A binder for this site had to cover exposed hydrophobic side chains on a small helical surface while also accommodating nearby arginines and backbone polar groups. The target was a homeodomain-like domain-containing protein from Bacteroidales, and the binder was an antibody Fv. All complexes were modeled, so the structures and binding outcomes here are predictions, not measurements.

Target: MQMNKRIKNILRCYAAGMGIKETASTFHTSRNTVRKYVRLFLSSGKSIDQLLSLSEEQLHEMFVGTESRRR

Starting Fv: VH: QVQLVESGGGVVQPGRSLRLSCAASGFTSSRYADHWVRQAPGKGLEWVAVMIYDVGYTDYVDSVKGRFTISRDNSKNTLYLQMNRLRAEDTAVYYCARSYFRLASGGSSGPTDGLDVWGQGTTVTVSS VL: DIQMTQSPSSLSASVGDRVTITCRASQGISNGLGWYQQKPGKAPKRLIYAANKLQSGVPSRFSGSGSGTEFTLTISSVQPEDFVTYYCLQYYSLLPTFGGGTKVEIK

Modelled complex:
């Protein structure tokens, strides 16, 4: 739940034009973590509005359920 | 406006290598994905590879995996396609193309509206 | 992968005819479909995006319809410059795929 909110905010900032380095700094996380979330978002085929409207279960499966399957 | 210009095509024997270049020029304020698309003589368009440089994403059509490598030199604003172990079926006109992301708004359900910009192509002929 | 089946592979028409070209996706792609025109020896040019939105500078005789899995490009009154090849492209996924193409020939 808290992880989903953080992921949403990272992606909201990226979609608004914030760079990977700046986004990682803003959310106190690694660039690789931000890149991972952005790749999953872009692969989803969803707009940012669609992604932000997903249920907590859908977000968990998309971003947390794939954490162990690193790309 | 963005302009894409391919180069590096030529005639080569099977098993040899070529590197294609795609130089981009013009205004680039949007986020984007770069693509290679090819067209064999008298045939349709075939997508070959994609790179999203910002996030380190690449992917390829199955027939070229392990043989082709897409890469980018951002200091030269140039996309590359390294083509190794070339085969006769790789004979084609190769286009580079760019998709702009419209992540906050747009007409399509996904993050892009397709292939926005195309180069004019460079020809690769693989023959004995 | 999402496969695109485009039909017909070729057709003949006279100037002024209404032309219809179809694409079917192997799975739902919402409105993530574009139509491209290619003249011999030239790069493709986008005509339609988001299934039904006309690219700026493209004549209004071109229109797109459909969503999900079935899509149609219509040319309401074919002009001499329209006797070229057309492709659909799904870009719903990061692995875009083209239809097989439709060559529009003058009768």
């Amino acid at each position: 739940m808290q992880m989903n909110k953080r992921i949403k905010n990272i992606l909201r900032c990226y979609a608004a034009g914030m760079g990977i380095k700046e986004t990682a700094s803003t959310f106190h996380t690694s660039r690789n973590t931000v890149r991972k979330y952005v790749r999953l978002f872009l692969s989803s085929g969803k707009s940012i509005d669609q992604l932000l409207s997903l249920s907590e279960e859908q977000l968990h499966e998309m971003f947390v359920g794939t954490e162990s399957r690193r790309r | 406006q963005v302009q894409l210009v391919e180069s590096g095509g030529g005639v080569v024997q099977p098993g040899r290598s070529l590197r294609l270049s795609c130089a981009a020029s013009g205004f680039t304020s949007s986020r984007y994905a770069d693509h290679w698309v090819r067209q064999a003589p008298g045939k349709g368009l075939e997508w070959v590879a994609v790179m999203i440089y910002d996030v380190g994403y690449t992917d390829y059509v199955d027939s070229v995996k392990g043989r082709f490598t897409i890469s980018r030199d951002n200091s030269k604003n140039t996309l590359y396609l390294q083509m190794n172990r070339l085969r006769a079926e790789d004979t084609a006109v190769y286009y580079c193309a760019r998709s702009y992301f419209r992540l906050a708004s747009g007409g399509s359900s996904g993050p892009t509206d397709g292939l926005d910009v195309w180069g004019q192509g460079t020809t690769v002929t693989v023959s004995s | 992968d999402i496969q695109m089946t485009q039909s017909p592979s070729s057709l003949s028409a006279s100037v002024g005819d209404r032309v219809t070209i179809t694409c079917r996706a192997s799975q739902g792609i919402s409105n993530g479909l574009g139509w491209y025109q290619q003249k011999p020896g030239k790069a493709p040019k986008r005509l339609i995006y988001a299934a039904n939105k006309l690219q700026s500078g493209v004549p209004s005789r071109f229109s797109g319809s459909g969503s999900g899995t079935e899509f149609t490009l219509t040319i309401s009154s074919v002009q001499p410059e329209d006797f070229v090849t057309y492709y659909c492209l799904q870009y719903y996924s990061l692995l875009p795929t083209f239809g097989g193409g439709t060559k529009v020939e003058i009768k």

Numbering runs sequentially along each chain. Binder residues are marked HC (heavy chain) or LC (light chain), and unmarked residues belong to the target.

## Step 1: HC 55

HC V55W seemed to diminish predicted affinity. HC Val55, in CDR-H2, had packed against Val38 and Arg39, and its backbone hydrogen-bonded to Arg39. The variant could not be placed reliably, perhaps because an indole was too bulky there.

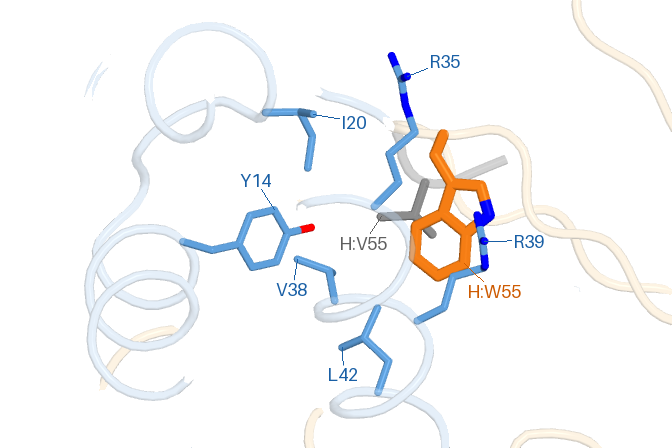
HC V55W overlaid on the parent pose near Val38 and Arg39, with the old side chain gray, the new one orange and target residues blue. In every panel, a dashed line is a polar contact in that particular model; some don't hold up in repeat predictions, and the text doesn't count them.

## Step 2: HC 52 and 57, LC 94

In the presence of HC I52N + HC Y57S + LC L94H, modeled binding appeared diminished. HC Ile52 had grazed Leu42, HC Tyr57 had rested on Arg39, and LC Leu94 had covered Leu42 and Ser43. No dependable pose emerged, possibly because the replacements offered less nonpolar surface.

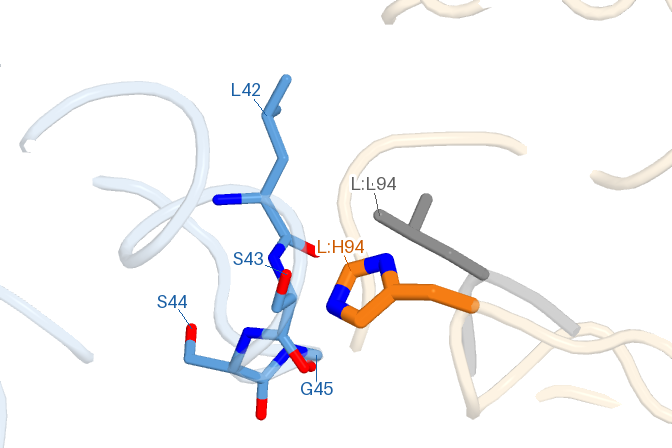
LC L94H overlaid on the parent pose near Leu42 and Ser43.

## Step 3: HC 57

Carrying HC Y57E, the binder was predicted to bind worse than the parent sequence. Glutamate might have paired with Arg39, but no convincing complex formed, suggesting that the ring's packing was worth more than an opposite charge.

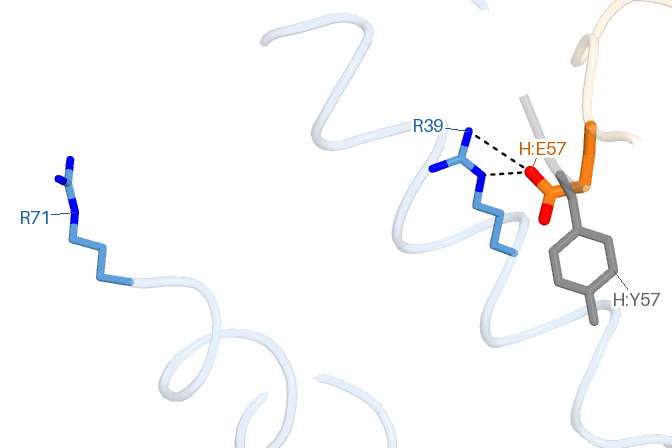
HC Y57E with Arg39 and Arg71.

## Step 4: HC 55

HC V55Q versus the parent sequence gave the parent the predicted advantage, and the variant's pose was uncertain. Like tryptophan, glutamine is longer than valine, so the spot beside Val38 probably suited a compact nonpolar group.

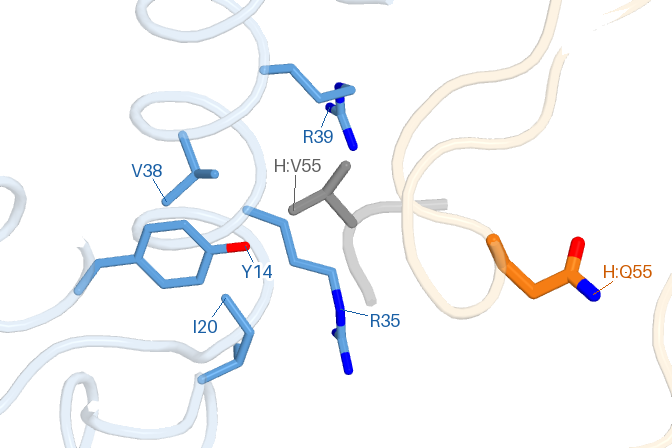
HC V55Q overlaid on the parent pose near Val38 and Arg39.

## Step 5: HC 52 and 111

The computed outcome of HC I52A + HC P111L was essentially no change. The pose shifted, with HC Leu111 meeting Ala15 where the proline had touched Leu42 and Gly45, and HC Ala52 making no lasting contact. HC Tyr57 gained Leu42 and Ser43, but HC Leu103 lost Tyr14, Ala15 and Phe41, apparently an even trade. The parent stayed.

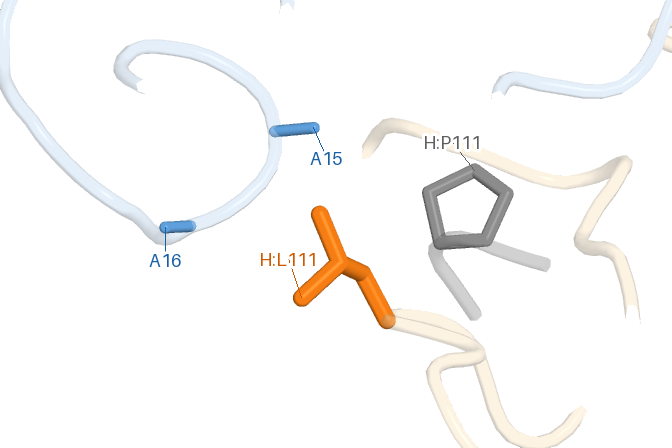
HC P111L near Ala15 and Ala16, with the old binder overlaid on the new pose.

## Step 6: HC 103 and 110

Following HC L103M + HC G110R, predicted binding was about the same. In CDR-H3, HC Met103 kept leucine's hydrophobic partners, Tyr14, Ala15 and Phe41. HC Arg110 hydrogen-bonded to the backbone of Gly45, which the glycine had only brushed. Added hydrogen bonds brought no net benefit, and neither substitution was kept.

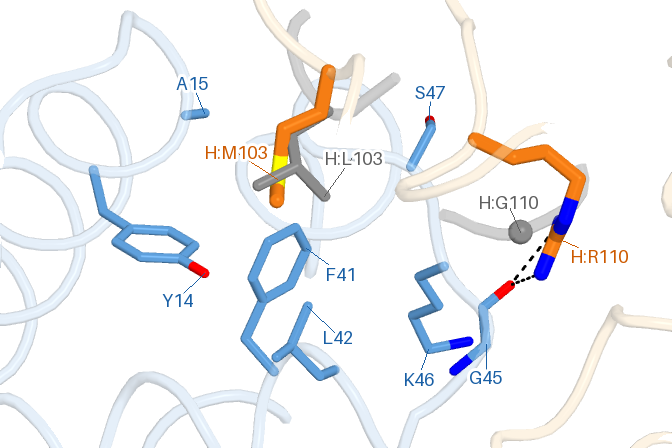
HC L103M + HC G110R with Tyr14, Ala15, Phe41 and Gly45.

## Step 7: HC 31 and 57, LC 92

HC R31E + HC Y57T + LC Y92L seemed to lower modeled affinity, leaving no trustworthy pose. HC Arg31, in CDR-H1, had packed on Tyr14 and Gly17 and bonded to the Gly17 and Met18 backbone. Glutamate cannot donate such bonds, but the rings at Arg39 and, marginally, Gly45 were removed too, so the cause was unresolved.

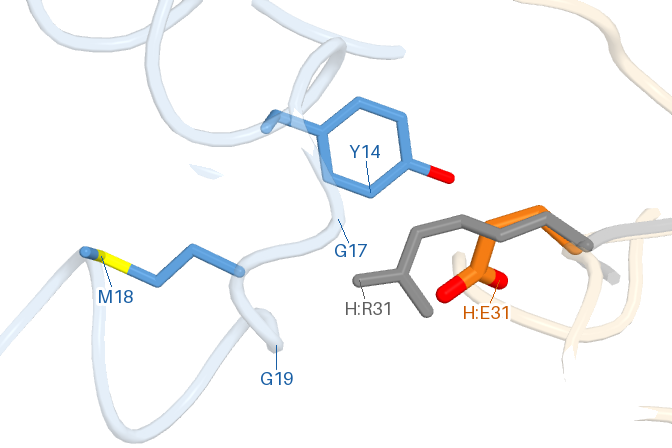
HC R31E overlaid on the parent pose near Tyr14, Gly17 and Met18.

## Step 8: HC 54 and 103

With HC D54E + HC L103I, predicted binding appeared enhanced. HC Asp54 had offered only a backbone hydrogen bond to Arg35. The longer glutamate kept it, hydrogen-bonded to Tyr14 and packed on Tyr14 and Ile20. HC Ile103 added Ile48 to leucine's contacts, while HC Arg31 and HC Phe101 made new contacts with Tyr14. Fuller enclosure of that tyrosine plausibly helped, though neither substitution was tested alone. This became the parent sequence.

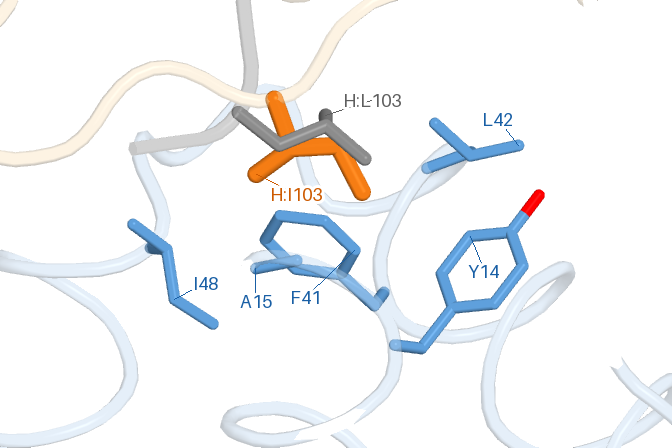
HC L103I with Tyr14, Ala15, Phe41 and Ile48.

## Step 9: HC 57 and 107, LC 96

Carrying HC Y57L + HC G107E + LC P96N, the binder was expected to bind worse than its parent. HC Leu57 packed on Arg39, which the tyrosine by then only skimmed, and the other positions made no steady contact before or after. The cost may have been indirect, since HC Glu54 lost Arg35, HC Phe101 lost Tyr14 and HC Ile103 lost Ile48.

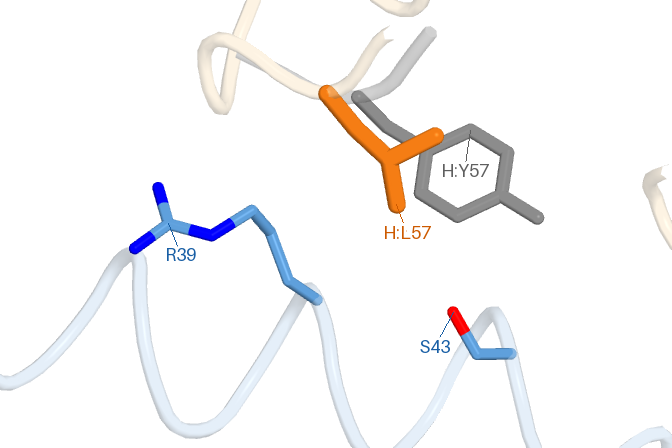
HC Y57L with Arg39 and Ser43.

## Step 10: HC 101

HC F101Y versus the parent sequence favored the parent in predicted binding. HC Phe101 had bridged Tyr14 and Leu42. With one added hydroxyl the pose became unreliable, perhaps because this hydrophobic spot offered it neither room nor a partner.

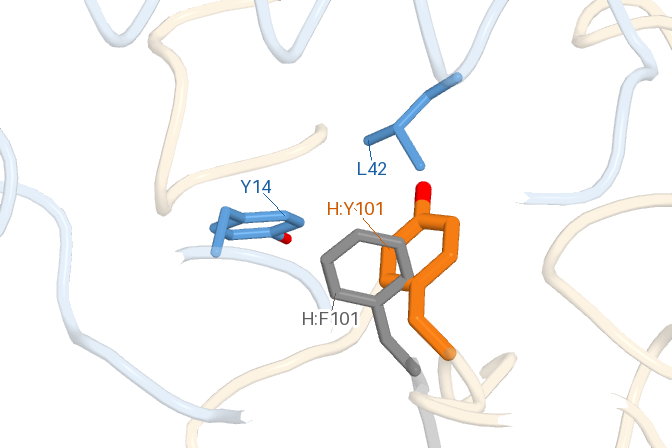
HC F101Y with Tyr14 and Leu42.

## Step 11: HC 57

The modeled outcome of HC Y57E on the updated parent was a large loss, again without a credible pose. HC Tyr57 had only lightly touched Arg39 and Ser43, so its contacts did not explain the size of the drop.

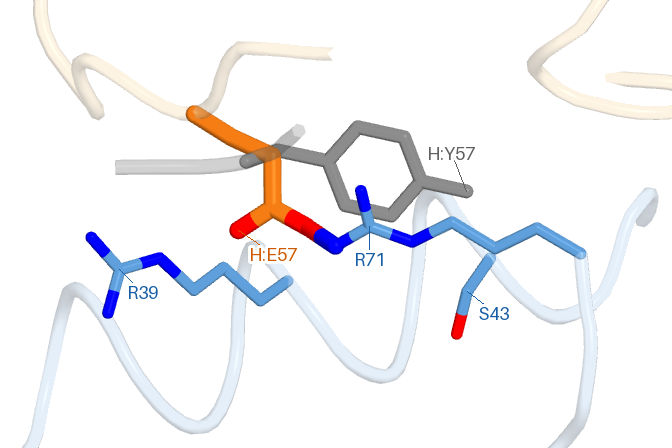
HC Y57E with Arg39, Ser43 and Arg71.

## Step 12: HC 29, 104 and 111

Following HC S29F + HC A104G + HC P111V, predicted binding was enhanced. HC position 29 stayed clear of the target, HC Gly104 grazed Ile48 as alanine had, and HC Val111 gave up proline's faint touch on Leu42. The contacts did not account for the gain, which may have reflected loop conformation. All three were carried forward.

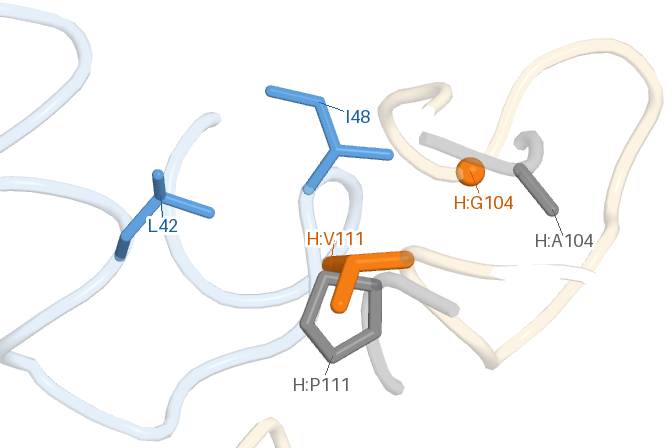
HC A104G + HC P111V with Leu42 and Ile48.

## Step 13: HC 54

HC E54G seemed to diminish predicted affinity sharply, and no pose was well supported. Glycine removed the side chain that had bonded to Tyr14 and packed on Tyr14 and Ile20, suggesting that it was an anchor.

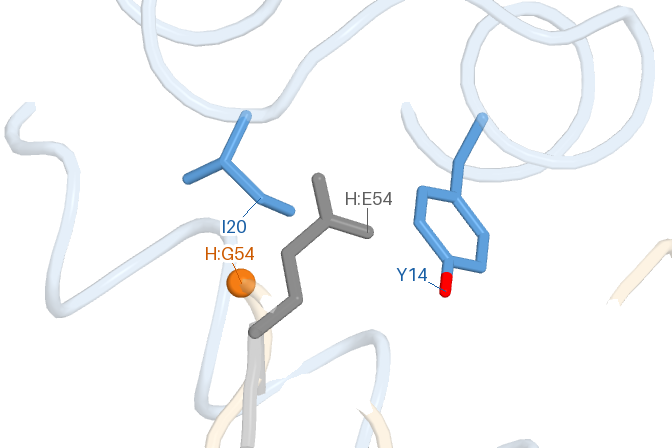
HC E54G with Tyr14 and Ile20.

## Step 14: HC 31, 55 and 56

In the presence of HC R31W + HC V55W + HC G56E, modeled binding appeared greatly diminished, with no settled pose. The substitutions removed the arginine bonded to the Tyr14 and Met18 backbone, replaced the valine against Val38, and enlarged a glycine near Arg39. HC V55W had already been unfavorable alone, but the others may have contributed.

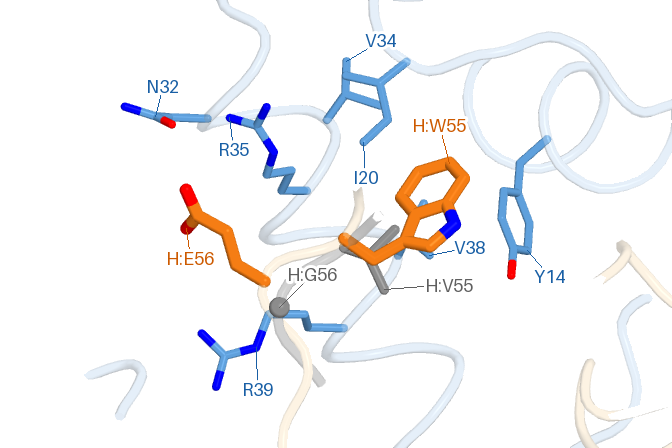
HC V55W + HC G56E with Arg35, Val38 and Arg39.

## Step 15: HC 31 and 101

Carrying HC R31K + HC F101D, the binder was predicted to bind worse than the parent sequence. HC Lys31 held none of arginine's contacts, and HC Asp101 exchanged packing on Tyr14 and Leu42 for a backbone hydrogen bond to Tyr14. The pose moved and HC Glu54 lost Tyr14, which new contacts elsewhere apparently failed to offset.

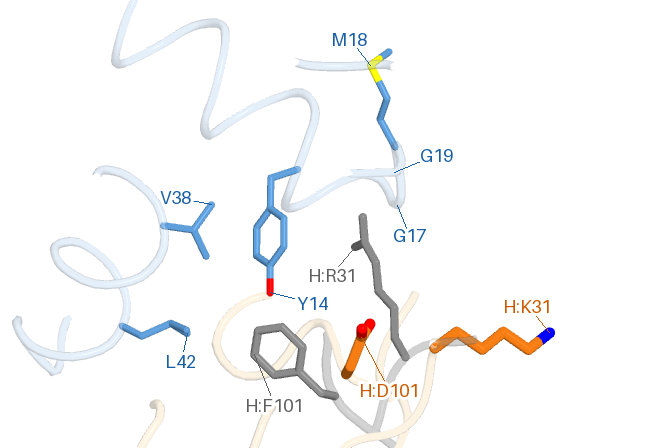
HC R31K + HC F101D with Tyr14, Gly17, Met18 and Leu42.

## Step 16: LC 96

LC P96L versus the parent sequence gave the variant a large predicted advantage. Neither residue contacted the target steadily. However, HC Arg102 gained hydrogen bonds to the Ala15 and Ala16 backbone and HC Ser108 packed on Gly45, while LC Leu94 released Leu42. The leucine may have repositioned CDR-H3 from behind, and it joined the parent sequence.

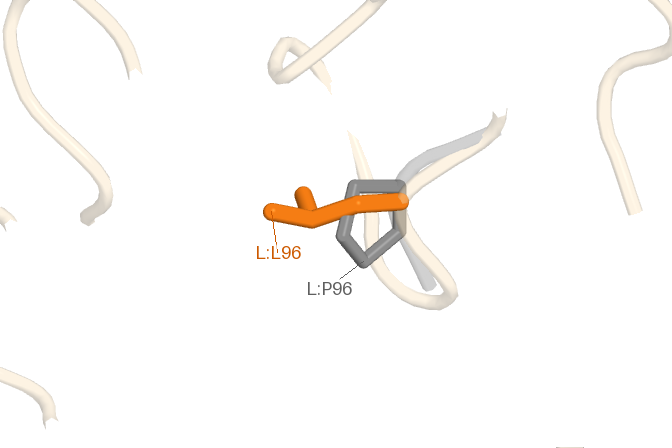
LC P96L, with no target residue close enough to be drawn.

## Step 17: HC 101

The computed outcome of HC F101L was a large loss. HC Leu101 held neither Tyr14 nor Leu42, and the pose shifted. HC Val111 and LC Leu94 picked up Leu42, but HC Arg31 lost its bond to Gly17, and HC Arg102 its bonds to Ala15 and Ala16. Hydrophobicity alone seemed insufficient without the ring's shape.

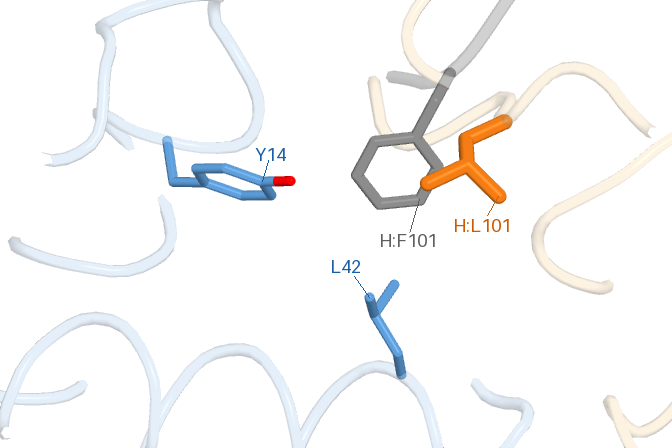
HC F101L with Tyr14 and Leu42.

## Step 18: HC 56, 103 and 110

Following HC G56A + HC I103L + HC G110P, predicted binding was greatly reduced. HC Ala56 still brushed Arg39, HC Leu103 kept isoleucine's partners, and HC Pro110 newly packed on Leu42. Yet the same arginine hydrogen bonds vanished as in step 17. Replacing flexible glycines may have distorted the loops, though no substitution was isolated.

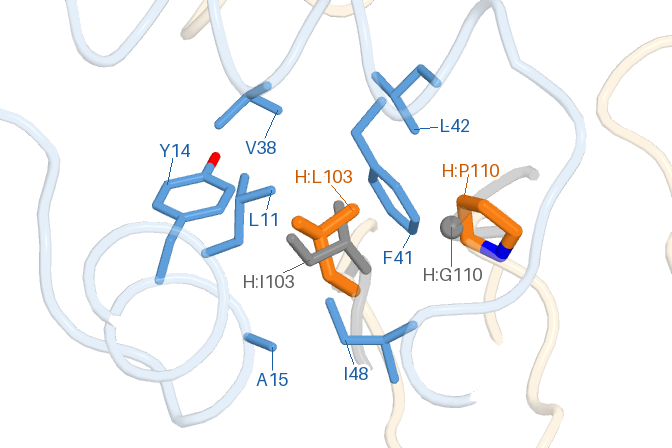
HC I103L + HC G110P with Tyr14, Ala15, Phe41 and Leu42.

## What the predictions favored

The best design came from step 16 and carried HC S29F + HC D54E + HC L103I + HC A104G + HC P111V + LC P96L. It had a confidently modeled interface and was predicted to bind far better than the starting Fv.

Final Fv: VH: QVQLVESGGGVVQPGRSLRLSCAASGFTFSRYADHWVRQAPGKGLEWVAVMIYEVGYTDYVDSVKGRFTISRDNSKNTLYLQMNRLRAEDTAVYYCARSYFRIGSGGSSGVTDGLDVWGQGTTVTVSS VL: DIQMTQSPSSLSASVGDRVTITCRASQGISNGLGWYQQKPGKAPKRLIYAANKLQSGVPSRFSGSGSGTEFTLTISSVQPEDFVTYYCLQYYSLLLTFGGGTKVEIK

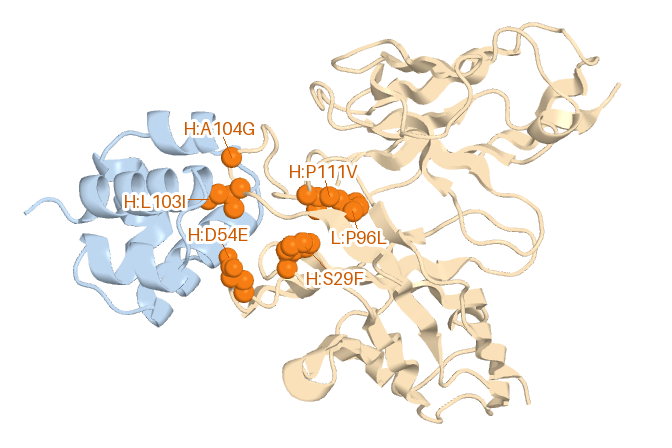
The final complex, with the target pale blue, the binder pale orange and side chains that differ from the start as orange spheres.

The predictions favored surrounding Tyr14, with glutamate at HC 54 hydrogen-bonding to it, phenylalanine at HC 101 bridging it to Leu42, and an aliphatic residue such as isoleucine at HC 103 also covering Ala15 and Phe41. Arginines at HC 31 and 102 suited the exposed backbone from Tyr14 to Gly17. The helix bearing Val38 and Arg39 was best met by a compact valine at HC 55 and tyrosine at HC 57. Behind the interface, leucine was preferred at LC 96.

The models argued against longer side chains at HC 55, glutamate at HC 57, glycine at HC 54, and even conservative replacements at HC 101. Extra packing on Leu42 was no bargain when the arginines' hydrogen bonds to the target backbone were lost along the way.